Researcher: The surface this minibinder covers on the Haloarcula phosphatidylethanolamine-binding protein is mostly loops, with a short helical stretch and a tryptophan from a strand.

The target is: MFVDPRAITHDLHVRRFGVEPQMAAGTMLLCLSVISPDMADLQLRSPAFDDGERIPEEHGYSAANTNPPLEVEHVPSDASSLLLIVDDPDAEEPAGKVWDHWLVWNIPPDIGRVPEGWTPAEATEGQNDFGEVGWGGPSPPDREHTYRFLLYALDTTLDLSPAADKDDVYDAASGHVVEKAQLNGTYPA

The 94-residue starting binder is: NEELLKILWILIYRLFAIRKGGPKDKIEILKDFLEEFKKYDGDGAKEIIKIIKKFIKKFSKVDEDDPEENKKIYKEAIKELKELFKKLKEEEKQ

Backbone model:
């Protein structure tokens, strides 16, 4: 039975961005920004590429196949761990499914930086869709694809074996997501 | 041939996607792509076809109750197809 990852995303996005200012006066906009729930503006960035831009070639599956460096900011104070999922929904056409490139859970909420070629000491890496543990880089077979780097702040840790797949991870994380951030990168065929 | 390499990499992706499936699932995918590669002439297509036929035969001998042999043959198939992809891609650059 599949857990729909959009259900997790929908709850958070509706709550955080469903209240747009409608007033002509900047007072309503400021009030909404200030009185928003105590949520950090959880941010995921990469020093290697800007959001929506090209992931450097060396991170590809057929190149050096190393994860890009990442930076994490504004983690909410009630987070106990972070969950990072990298996937490719554009693979559904050529490969028949959304392609899971990287699953990492139990990341310390104070990590700040994920280095290139990361070998996590305290976090756990799961199996990607190449059947390998850890990062399996972009290698789109048909055209340029957009890759999603999905970061979730969780109010718990996950008790999962390293053999866990994305469905197992989402099932375990269900009901525990405090905040989500997303970074996109492209990679050519 | 750029189209040939694209189809080969798609085959590899499809095999990755069903890595946990039984040998019949893998045979079905290999047979579908065999028919696609038969549309092409040249040494690259012939070499791909040879490997596909080899693994259709190997998977057909795997007992459904022997997941270790299924996994072993699968890993061999992925390895050989990836090596062929790399070889053909390097030859295209020349």

Modeller: All structures and binding effects here are computed, not measured. The binder meets that surface mainly through its first helix and the following loop.

Researcher: Binder I18, in helix 1, makes no lasting target contact. True or false: I18V would boost predicted affinity.

Modeller: True, predicted affinity goes up, and this mutant becomes the running best. Valine makes no lasting contact either, so the contacts don't explain the gain.

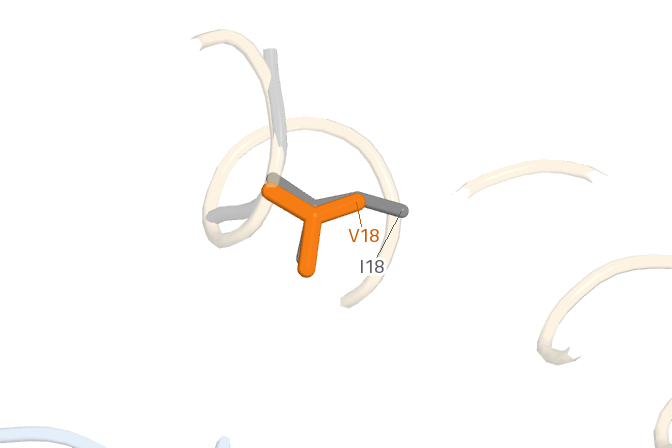
I18V, with the old side chain gray and the new orange; target residues, blue when drawn, are too distant to appear. Dashes in these pictures mark polar contacts in a single prediction; the text counts only contacts that most of the models share.

Researcher: Binder A17, in helix 1, rests against target K97 and W99. Would the A17G mutant be expected to bind less well than the running best?

Modeller: Yes, far less well, by prediction. The binder has no reliable placement on the target. Glycine removes the contacting methyl group and tends to destabilize helices, and either could be responsible.

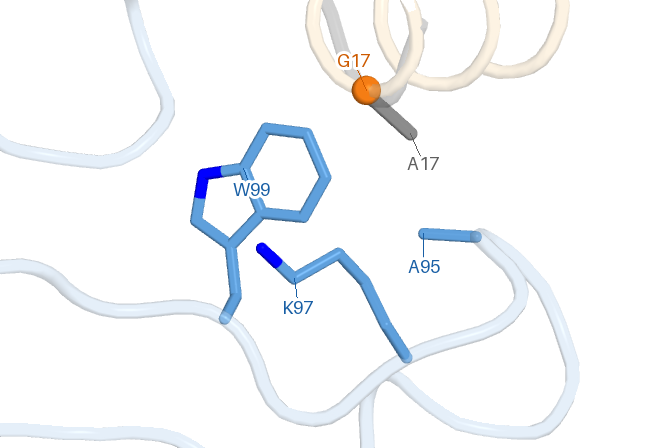
A17G, with target A95, K97 and W99.

Researcher: Binder I10, in helix 1, touches target P141. Say what I10V does to the modelled interaction.

Modeller: It loosens the modelled interaction greatly. Valine still touches P141, but binder R14 loses its hydrogen bond to the target's P94 backbone. The shorter side chain may let the helix settle differently.

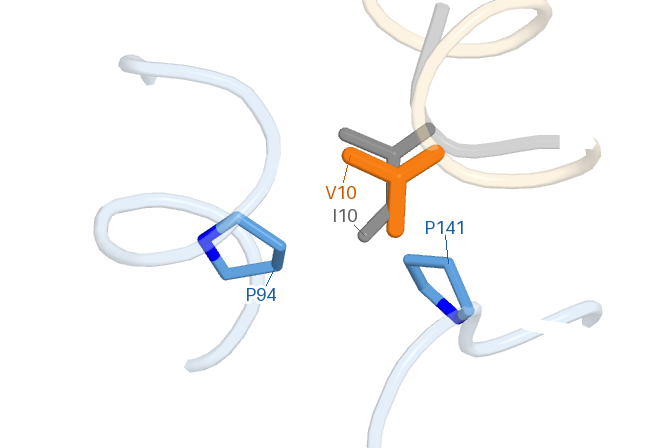
I10V, with target P94 and P141.

Researcher: Binder R19, in the loop, hydrogen-bonds to target Q127 and the backbones of N128 and D129. It also lies against D129 and G131 and forms a salt bridge with D129. Before I put R19Q on the order sheet, is it predicted to hurt binding?

Modeller: Yes, predicted binding suffers. Glutamine keeps only the hydrogen bond to the D129 backbone. It probably lacks the reach and charge that suit arginine to this acidic spot.

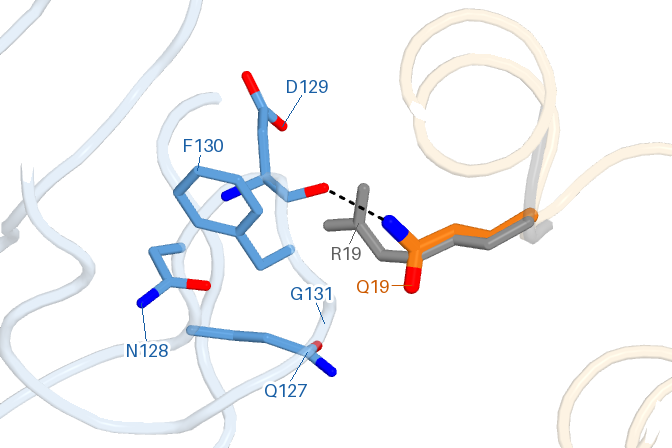
R19Q, with target Q127, N128, D129, F130 and G131.

Researcher: Binder F16, in helix 1, sits against target W99 and F130. True or false: F16L would raise computed affinity.

Modeller: True, computed affinity rises, and F16L joins I18V in the running best. Leucine touches the same two rings, so this position need not be aromatic. It may fit more comfortably, though the contacts alone don't explain the gain.

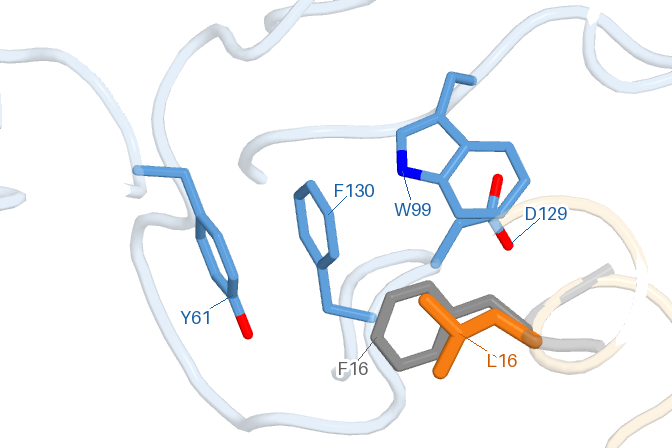
F16L, with target Y61, W99, D129 and F130.

Researcher: Binder Y13, in helix 1, nestles among target A95, W99, F130, S139 and P141 and hydrogen-bonds to the S139 backbone. Would Y13S be predicted to bind less well than the running best?

Modeller: Yes, predicted binding is far weaker, and no dependable bound arrangement emerges. Serine has a hydroxyl too, but is presumably too short to fill this largely hydrophobic site or reach that backbone.

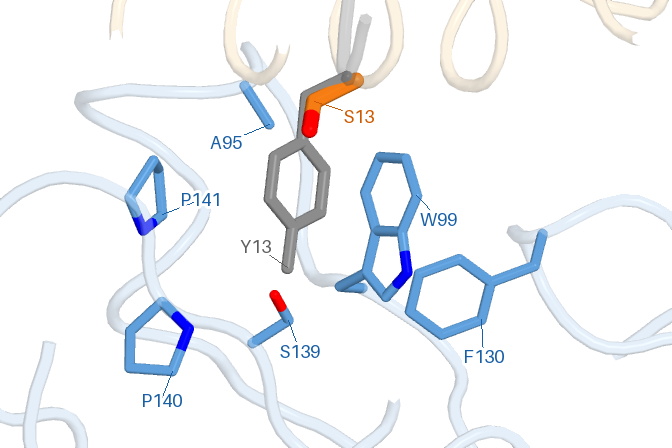
Y13S, with target A95, W99, F130, S139, P140 and P141.

Researcher: Binder R14, in helix 1, hydrogen-bonds to the target's P94 backbone and touches A95. Say what R14Y does to the predicted interaction.

Modeller: It loosens the predicted interaction sharply, leaving the binder's position uncertain. A stiff, bulky ring probably cannot reach the backbone of this target helix the way a flexible arginine can.

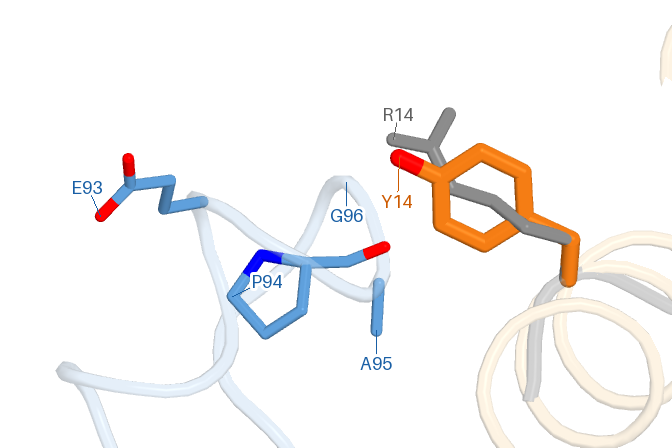
R14Y laid onto the earlier design's pose, with target E93, P94, A95 and G96.

Researcher: Binder K6, early in helix 1, lies against target D142. Before I order K6M, does it hurt modelled binding?

Modeller: No, it's predicted to be essentially neutral, so lysine stays. Methionine also lies against D142, which suggests that the positive charge adds little here.

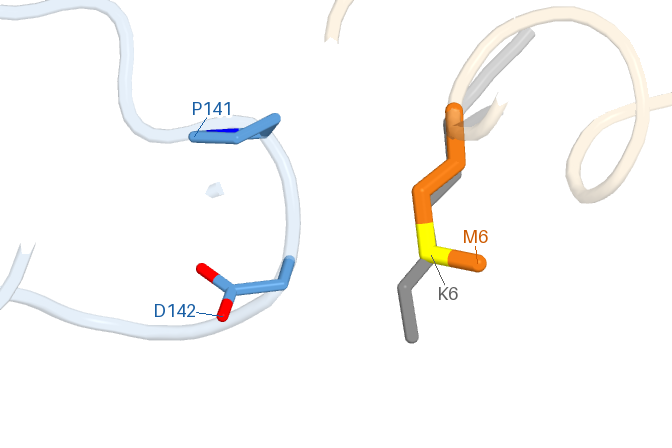
K6M, with target P141 and D142.

Researcher: Take that same binder lysine beside target D142. True or false: K6Y would boost predicted affinity.

Modeller: False; predicted affinity falls steeply. Tyrosine touches target P141 as well as D142, but binder I10 loses target P94, binder Y13 stops packing against target S139, and binder R19 loses its hydrogen bond to the target's D129 backbone. Accommodating the ring seems to disturb the wider interface.

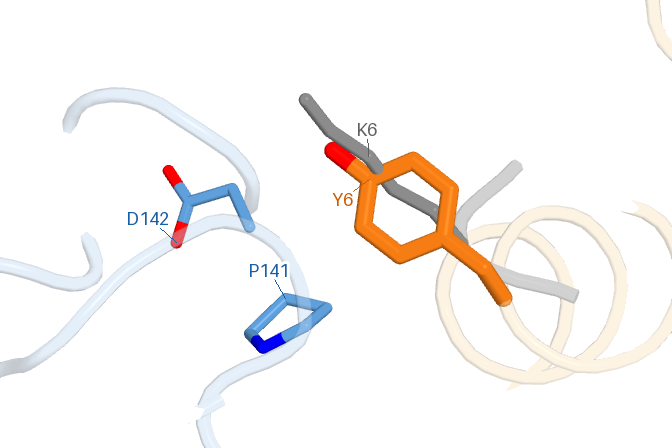
K6Y, with target P141 and D142.

Researcher: Back to binder R14, with its hydrogen bond to the target's P94 backbone and its contact with A95. Would the R14Q mutant be expected to bind less well than the running best?

Modeller: Yes, it's expected to bind less well. Glutamine keeps the hydrogen bond but loses A95. The bond alone appears insufficient, with arginine's long side chain also supplying useful packing.

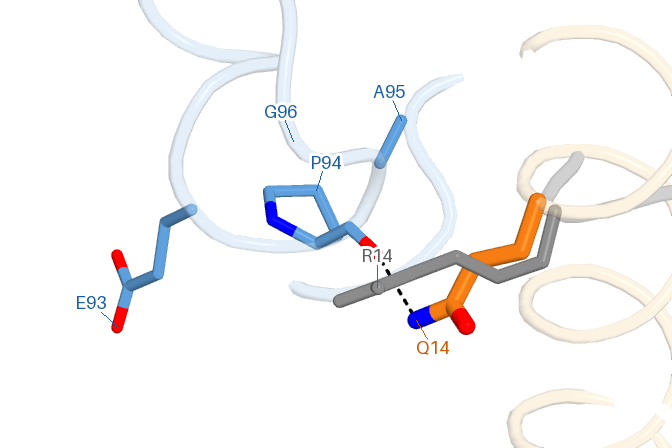
R14Q, with target E93, P94, A95 and G96.

Researcher: In the running best, which now carries F16L, binder I10 touches both target P94 and P141. Say what I10V does to the computed interaction here.

Modeller: It loosens the computed interaction, so isoleucine stays. Valine keeps P141 but lets go of P94. Since it loses in both backgrounds, isoleucine's extra carbon probably helps seat the helix against these prolines.

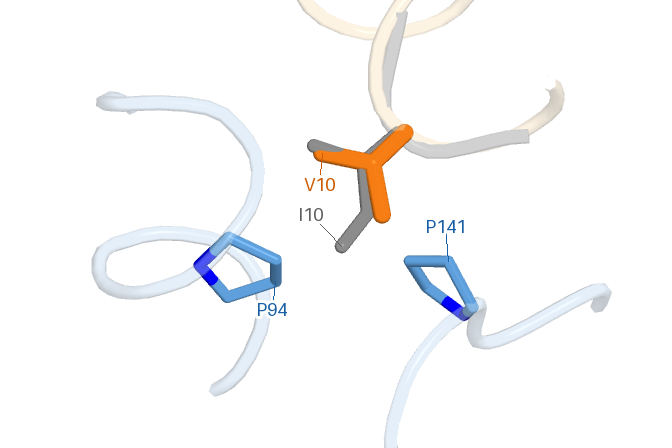
I10V, with target P94 and P141.

Researcher: Binder W9, in helix 1, contacts target Y61, S139 and P141, and hydrogen-bonds to both the side chain and backbone of S139. Before W9H goes on the order sheet, is it predicted to hurt binding?

Modeller: No, it actually helps predicted binding, and W9H enters the running best. Histidine gives up Y61 but keeps the hydrogen bonds and the packing against S139 and P141. A smaller ring with a hydrogen-bonding nitrogen may suit this loop better.

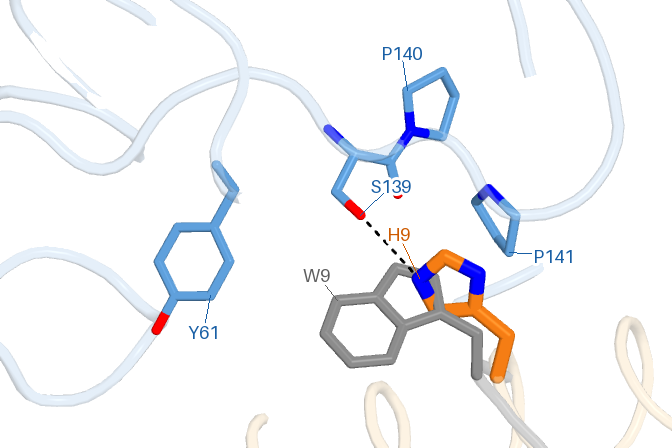
W9H, with target Y61, S139, P140 and P141.

Researcher: With that histidine in place, binder K6 still touches target D142. True or false: K6M would now raise modelled affinity.

Modeller: False; modelled affinity stays level, and the change isn't kept. Methionine again touches D142, so a flexible, unbranched side chain seems sufficient.

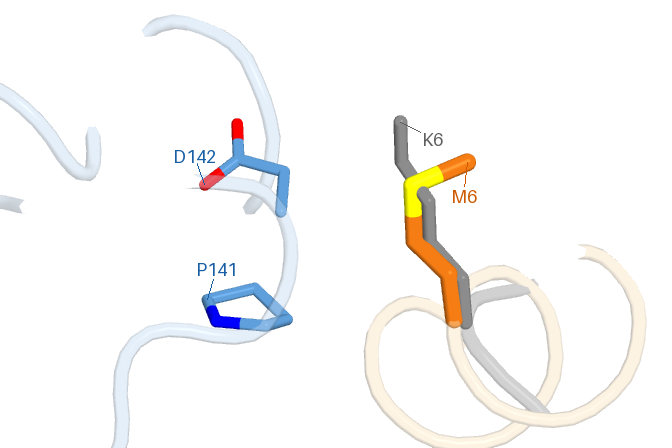
K6M, with target P141 and D142.

Researcher: Binder E90, in helix 4, has no persistent contact with the target. Would E90A be predicted to bind less well than the running best?

Modeller: No, it's predicted to bind about as well, and glutamate stays. Alanine doesn't engage the target either, which likely explains the indifference.

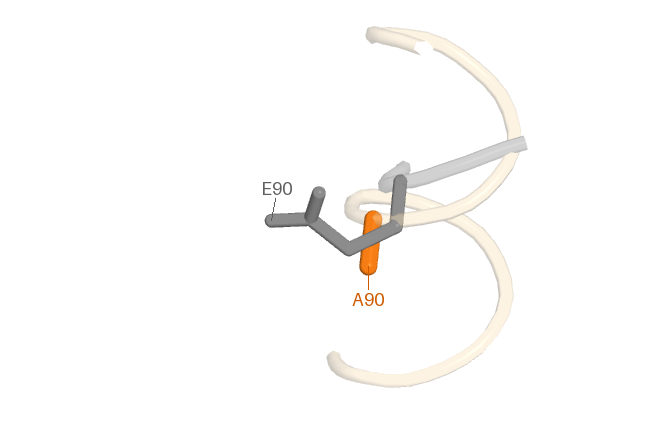
E90A, with no target residue near enough to draw.

Researcher: Binder D43, in helix 3, also lacks a consistent target partner. Say what D43E does to the modelled interaction.

Modeller: Nothing notable; the modelled interaction holds, and aspartate stays. Glutamate finds no consistent partner and preserves the charge, so the interface probably feels little difference.

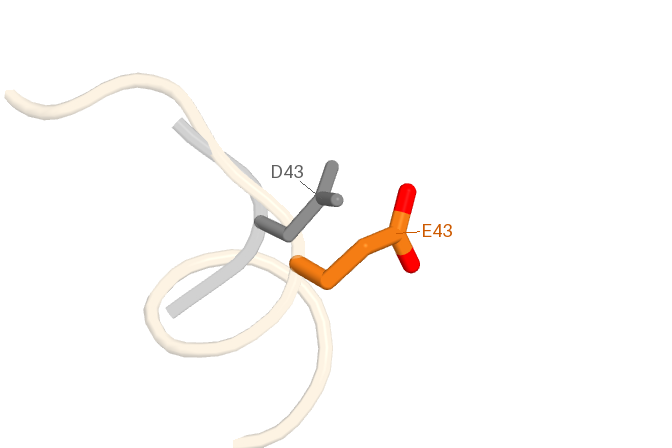
D43E, with no target residue near enough to draw.

Researcher: Which design comes out best overall?

Modeller: The one carrying I18V, F16L and W9H. It is predicted to bind far better than the starting design, and its interface is modelled with confidence.

Its sequence is: NEELLKILHILIYRLLAVRKGGPKDKIEILKDFLEEFKKYDGDGAKEIIKIIKKFIKKFSKVDEDDPEENKKIYKEAIKELKELFKKLKEEEKQ

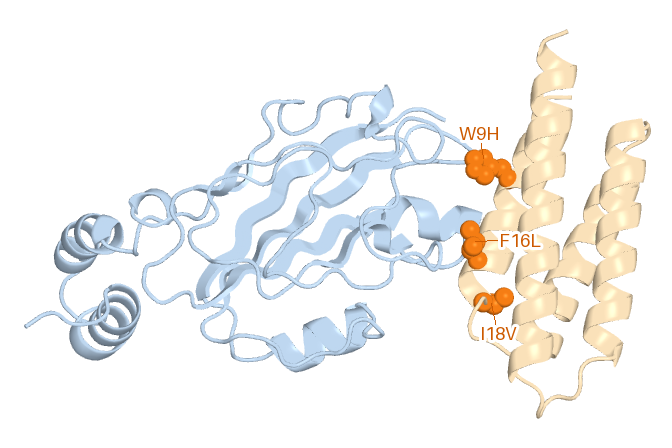
The whole final complex, with the target pale blue, the binder pale orange and the side chains that differ from the start as orange spheres.

Researcher: What does this target want from a binder?

Modeller: The predictions favor a closely fitted helix with polar anchors. At its center, binder Y13 supplies a large ring against target W99, F130 and P141, plus a hydrogen bond to the S139 backbone. Around it they favor nonpolar side chains of the appropriate size: isoleucine at binder position 10 for the target's prolines, leucine over phenylalanine at 16 for its aromatic rings, and alanine at 17 against target K97 and W99.

For anchors, they favor histidine over tryptophan at binder position 9, bonding to target S139, arginine at 14 for target P94 and A95, and arginine at 19 for the loop around target D129. Binder position 6 accepts lysine or methionine, and valine is preferred at 18 for reasons the contacts don't reveal.

The predictions argue against tyrosine at binder positions 6 or 14, glutamine in place of either arginine, and trimming 10 to valine, 13 to serine or 17 to glycine. At the interface, the smaller side chains that help, at 9 and 16, keep most or all of their predecessors' contacts.